# Editing a nanobody against a HEPN domain protein

The target is a SAV-6107-like HEPN domain-containing protein from Nocardiaceae.

Target sequence: MQAAGERDPRERFRTAYLAALRGAGAVIALTGADNAPRARSRNAWVLMQGAAPEFTMWADYFSSRSELRAALEAGLDRDVDDDEADEFSSRVGAFLHDVEDLLSASARLRPAPGWTGGLTG

Starting nanobody, numbered sequentially along the chain: EVQLQASGGGLVQPGGSLRLSCAASGITSSIFATSWYRQAPGKQREVVATIRFLGATEYQDSVEGRFTISRDMAKNTVYLQMNSLKPEDTAVYFCNAETLGRRGSDYWGQGTQVTVSS

The predicted pose of the binder on its target:
């Protein structure tokens, strides 16, 4: 995670959010939900919640931060201080820990041959 | 807002057992992790065990195999079963809840004293 090394709290928030998106991607890939022909959304949190309902609390939390992320990506001058960036980074760390646990449990139950979804290891 | 009530400390001989309880009330649905910390006289507070919302547990090396963190979701209570207690486990034990609520959302219970002495 690179968020803690940035001096600008807005950039630290943005970097942490990208790390969270990568974690969501791993959850989605594990179940093959990103390959579903009926998927109507490319929203990572919606896809993650669908793929792993036990992650609903995290999906809701990160969804609530989407508006701030979008404002920062658009270059809007939003007020993010050091405490908010640190708190968010810490919560992303906790989320990624839960993702690691999910991936480790699934590795022990490796899917049958023919599945091409993203267990990496 | 979350309130934590820690209990179960006491005086016990080496090799003995205690069970600590951390009962949570208030808006407990936002808790993503609950931990037990301890602080011995003159030392910094240190994490002993953590249980995450999804059930995963993690232990300090010095207590792994002797301590077990668990929870009763219906009672909003997290337990620390401490077996094979040693004098070096003597400390004030605190429970902590991390929440996804408002900023500054770590909540601490009051300490409960554990003393292991012959």

Every structure here is predicted, and every binding outcome is inferred from those structures, not measured.

## The CDR3 and CDR1 loops

Round 1 makes G104V in the nanobody's CDR3, where Gly104 forms a backbone hydrogen bond to target Glu87. Predicted affinity turns out far lower than that of the reference, the best design so far, which is initially the starting nanobody. The variant has no reliable bound position. A branched valine may not suit the loop's shape with its present neighbours.

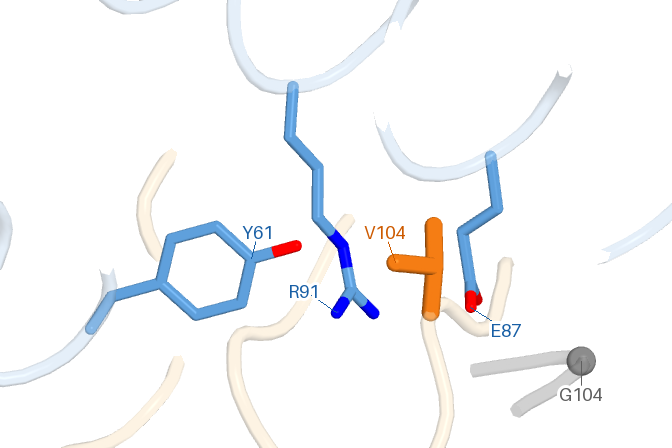
G104V is overlaid on the reference pose near target Tyr61, Glu87 and Arg91, with the old residue gray, the new one orange and the target blue. These views use one predicted model apiece and draw its polar contacts as dashes; the text counts only contacts that most of the models share.

Round 2 tries I31Y/R103N. Ile31 in CDR1 only grazes target Met57, while Arg103 in CDR3 forms a salt bridge with target Asp81. The modelled interaction suffers badly, and no convincing complex emerges. Either the added bulk or the lost charge could be responsible.

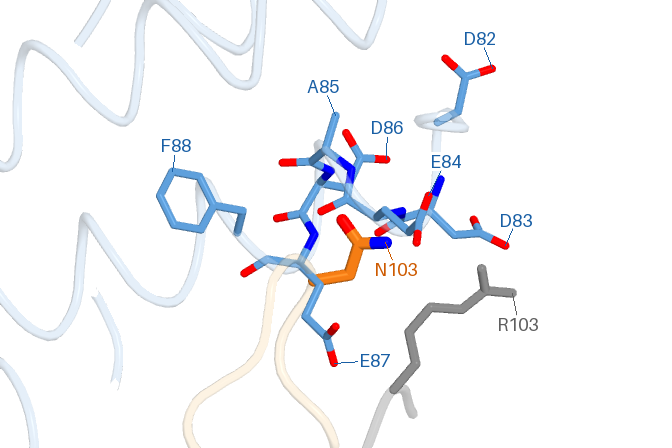
R103N is overlaid on the reference pose beside target residues Asp82 to Phe88.

Round 3 makes F32S in CDR1, where Phe32 rests against target Met57, Trp58, Arg91 and Ala94. Against the reference, the variant ranks far lower for predicted binding and cannot be placed with confidence. A small, polar serine probably cannot cover this largely nonpolar patch of helix surface.

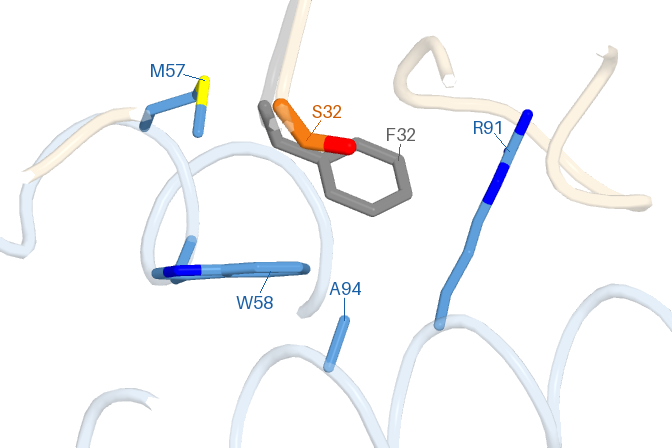
F32S is overlaid on the reference pose among target Met57, Trp58, Arg91 and Ala94.

## Nonpolar contacts and their charged neighbours

Round 4 combines L54F/L100G. Leu54 in CDR2 lies against target Glu54, Phe55 and Asp98, and Leu100 in CDR3 against target Met57, Trp58, Tyr61 and Arg91. I read the prediction as a large loss for binding, with no dependable pose. Phenylalanine may crowd one site or glycine may empty the other, but the pair cannot separate these effects.

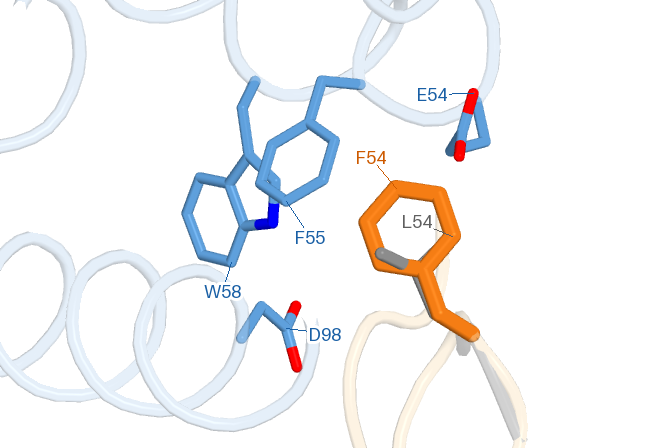
L54F is overlaid on the reference pose near target Glu54, Phe55, Trp58 and Asp98.

Round 5 tries F32L/E58S, replacing the ring beside target Met57 and Trp58 along with a CDR2 glutamate that brushes target His97. Computed affinity comes out lower, and the new contacts are uncertain. Leucine may be an incomplete substitute for a broad aromatic face, although E58S could also contribute.

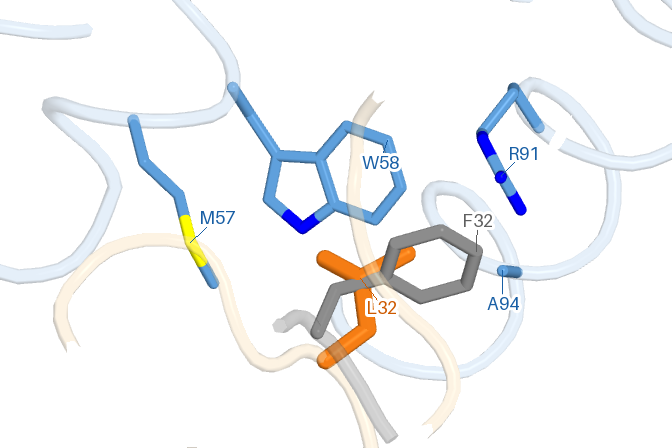
F32L is shown with target Met57, Trp58, Arg91 and Ala94.

Round 6 makes R52G in CDR2. Arg52 lies along target Ala94 and His97, hydrogen bonds to the Ala94 backbone and forms a salt bridge with Asp98. The predicted interaction suffers severely, leaving no trustworthy pose. Arginine offers reach, hydrogen bond donors and positive charge, and losing them together is a likely cause.

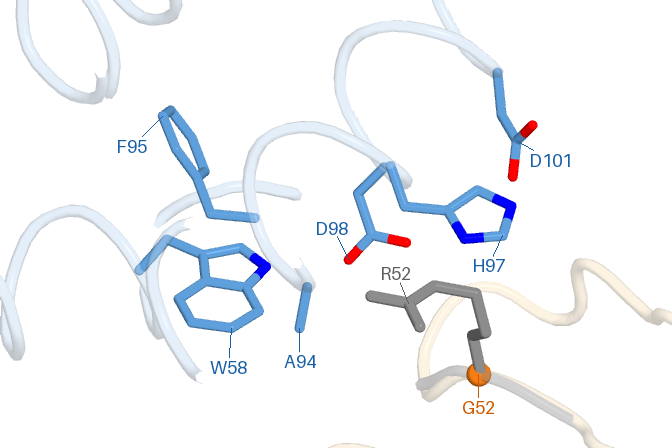
R52G is overlaid on the reference pose near target Ala94, His97 and Asp98.

Round 7 makes L100I, altering the leucine that meets target Met57, Trp58, Tyr61 and Arg91. The variant ranks far below the reference for modelled binding, and its placement is unclear. The two side chains have the same size but branch at different carbons, which suggests that shape matters here.

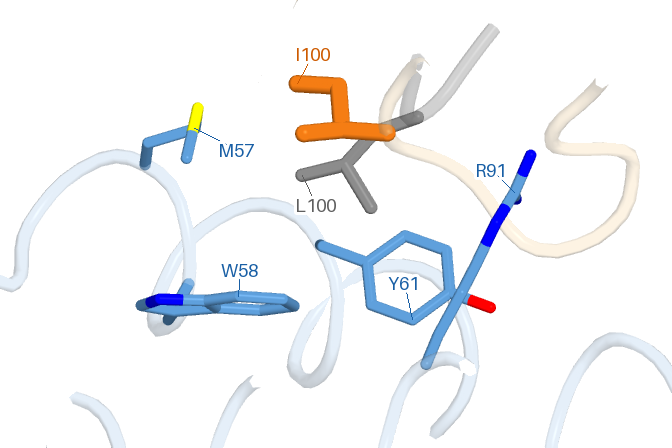
L100I is overlaid on the reference pose among target Met57, Trp58, Tyr61 and Arg91.

Round 8 tests R103H on the arginine paired with target Asp81. The edit amounts to a predicted loss for binding, without a well-defined complex. Histidine is shorter and mostly neutral, so it probably gives up the salt bridge and offers nothing in return.

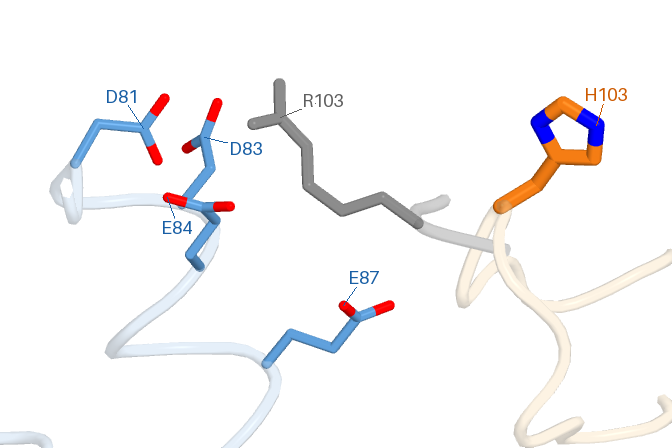
R103H is overlaid on the reference pose near target Asp81, Asp83, Glu84 and Glu87.

## The CDR2 side of the interface

Round 9 makes F53H, where the nanobody's Phe53 leans on target Met57. Predicted affinity turns out higher, and this variant becomes the reference. His53 keeps the same contact, so the contacts do not explain the gain. A smaller, more polar ring may simply be more comfortable near target Glu54.

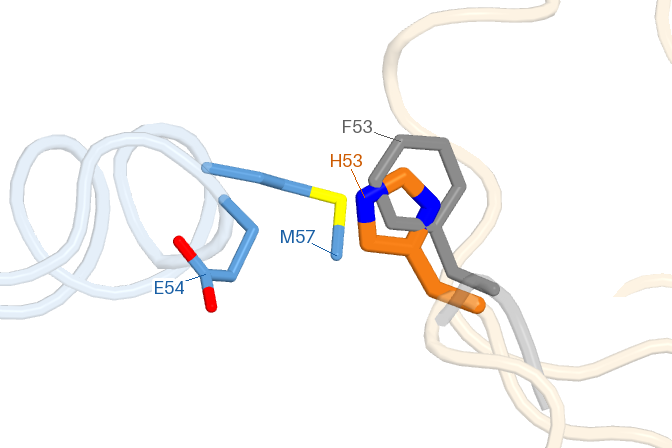
F53H is shown beside target Glu54 and Met57.

Round 10 adds R52I to the F53H reference, in which Arg52 touches target Ala94 and His97 and hydrogen bonds to the latter. The computed interaction suffers greatly, and no credible pose remains. Isoleucine supplies nonpolar bulk, but the position appears to need arginine's length or polar tip.

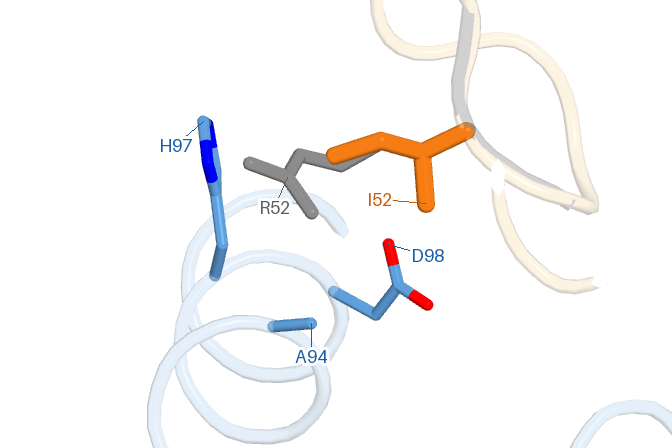
R52I is overlaid on the reference pose beside target Ala94, His97 and Asp98.

Round 11 tries R52S/T99S, changing that same arginine and CDR3's Thr99, whose backbone hydrogen bonds to target Arg91. Compared with the reference, the variant ranks far lower for predicted binding, with no reliable contacts to inspect. The other edits at position 52 make the missing arginine a likely cause, though T99S cannot be cleared.

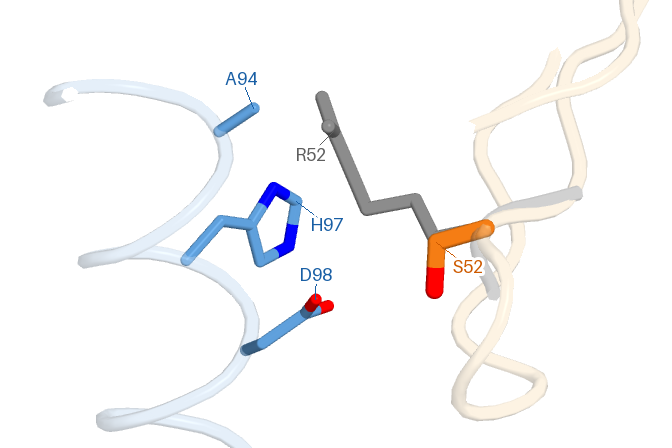
R52S is overlaid on the reference pose near target Ala94, His97 and Asp98.

Round 12 makes L54G, removing the side chain that meets target Glu54, Phe55 and Asp98. I see a large loss in predicted binding. Gly54 retains only a glancing contact with Asp98, suggesting that leucine usefully fills the space between the target's loop and helix.

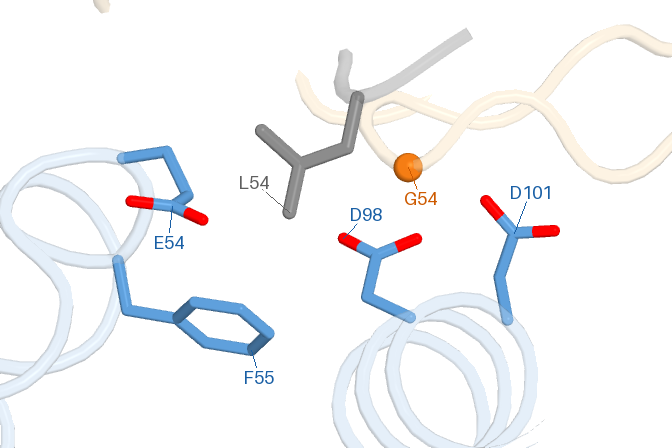
L54G is shown with target Glu54, Phe55, Asp98 and Asp101.

## The loops around target Arg91

Round 13 repeats L100I, now with His53 present and Leu100 still against target Met57, Trp58, Tyr61 and Arg91. Modelled affinity comes out lower. Ile100 touches the same residues, and the nanobody's Ser105 even gains a hydrogen bond to Arg91. These contacts do not explain the drop, but both tests are consistent with leucine fitting better.

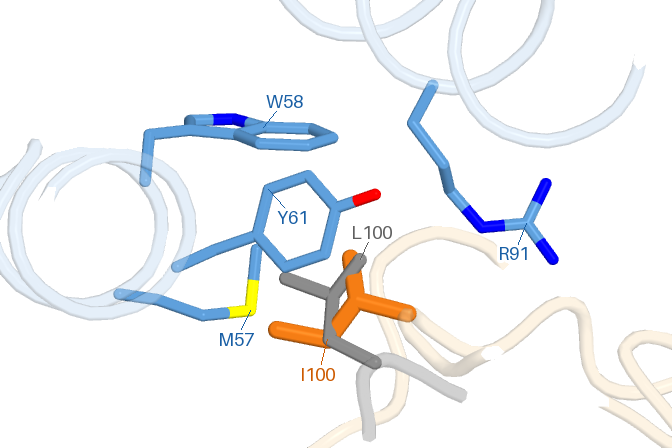
L100I is shown among target Met57, Trp58, Tyr61 and Arg91.

Round 14 makes G101K in CDR3. In the current reference, Gly101 only skims target Tyr61 and Arg91. The predicted interaction benefits, so F53H/G101K becomes the reference. Lys101 has no persistent target contact to account for this. It might restrain the loop or add a long-range attraction to the acidic target.

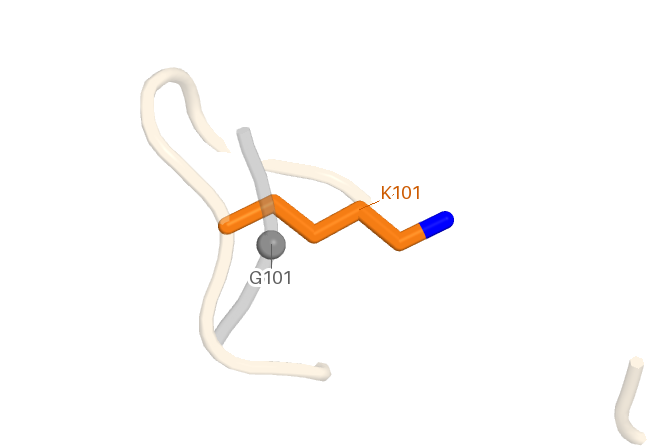
G101K is shown with no target residue close enough to draw.

Round 15 makes F32T, where Phe32 now rests on target Met57 and Trp58. The variant falls far below the reference in computed binding and has no convincing pose. As with serine, a small polar side chain seems unable to replace the ring's packing.

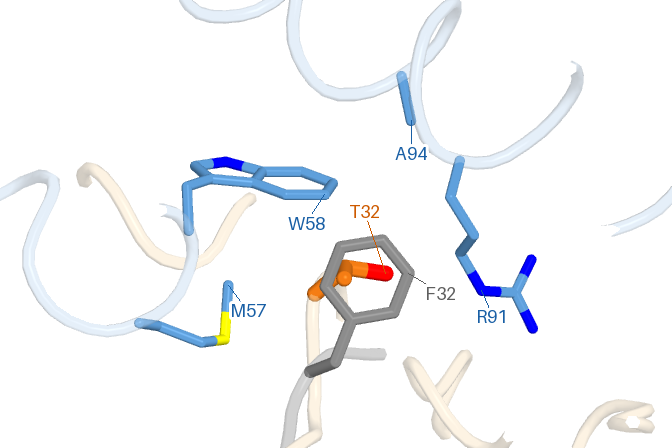
F32T is shown with target Met57, Trp58, Arg91 and Ala94.

Round 16 makes S105E at a CDR3 serine that has no lasting contact with the target. To my eye, the edit leaves predicted binding about the same, and the reference stays. Glu105 finds no steady partner either, which probably explains the tolerance.

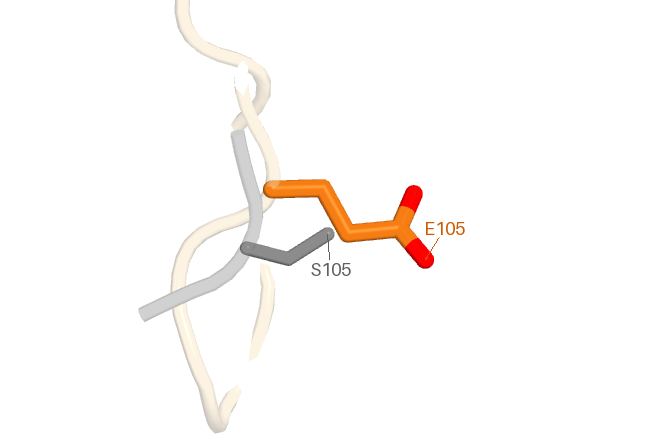
S105E is shown without target residues, as none lies near enough.

Round 17 combines R103G/G104V. In the reference, Arg103 forms a salt bridge with target Asp81 and lies against Glu84, while Gly104 hardly reaches target Glu87. Predicted affinity turns out higher, and both edits are kept.

The backbone of Gly103 now hydrogen bonds to target Glu87, and that of Val104 to target Arg91. Elsewhere, the nanobody's Phe32 gains packing against target Ala94, its Arg52 shifts its packing from Ala94 to target His97, and its Glu58 hydrogen bonds to that histidine. A salt bridge between nanobody Glu98 and target Arg91 is lost.

G104V alone is a large predicted loss in round 1, so context matters. Glycine at 103 may supply the flexibility that valine removes at 104, although His53 and Lys101 are also present now, and neither new edit can take the credit alone.

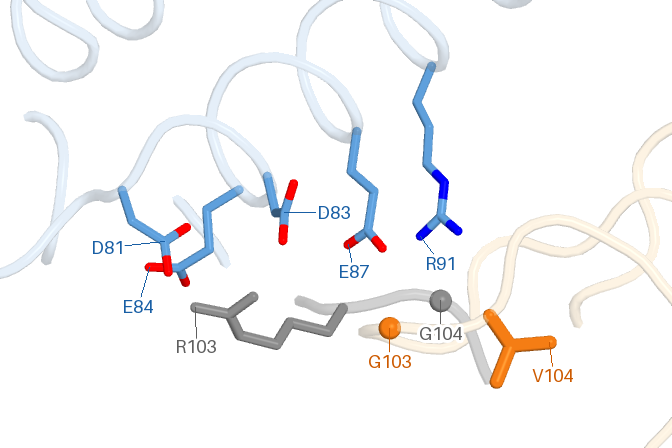
R103G/G104V is shown with target Asp81, Asp83, Glu84, Glu87 and Arg91.

## The interface as a whole

The best design overall carries F53H/G101K/R103G/G104V. It ranks far above the start for predicted binding, and its interface is modelled with moderate confidence.

Final sequence: EVQLQASGGGLVQPGGSLRLSCAASGITSSIFATSWYRQAPGKQREVVATIRHLGATEYQDSVEGRFTISRDMAKNTVYLQMNSLKPEDTAVYFCNAETLKRGVSDYWGQGTQVTVSS

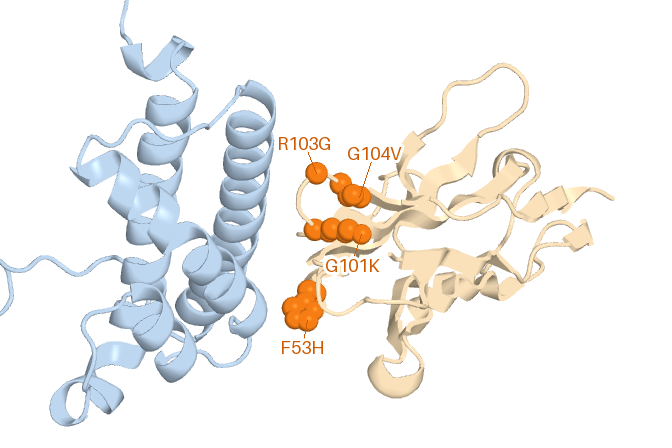
The final complex shows the target in pale blue and the nanobody in pale orange, with side chains that differ from the start as orange spheres.

The predictions favor a binder that covers target Met57 and Trp58 with well-shaped nonpolar side chains: an aromatic ring at position 32 and leucine at 100. In CDR2 they favor leucine at 54 against target Phe55, histidine over phenylalanine at 53, and a long, positive arginine at 52 reaching target Ala94, His97 and Asp98.

In CDR3, the favored design uses its backbone for polar contacts, with positions 99, 100, 101 and 104 bonding to target Arg91 and position 103 to target Glu87. It has lysine at 101 and glycine followed by valine at 103 and 104, while position 105 appears less demanding.

The predictions argue against shrinking the side chains at 32 or 54, replacing Arg52, or exchanging Leu100 even for isoleucine. They also suggest treating positions 103 and 104 as a pair, since editing either without the other lowers the starting nanobody's predicted binding.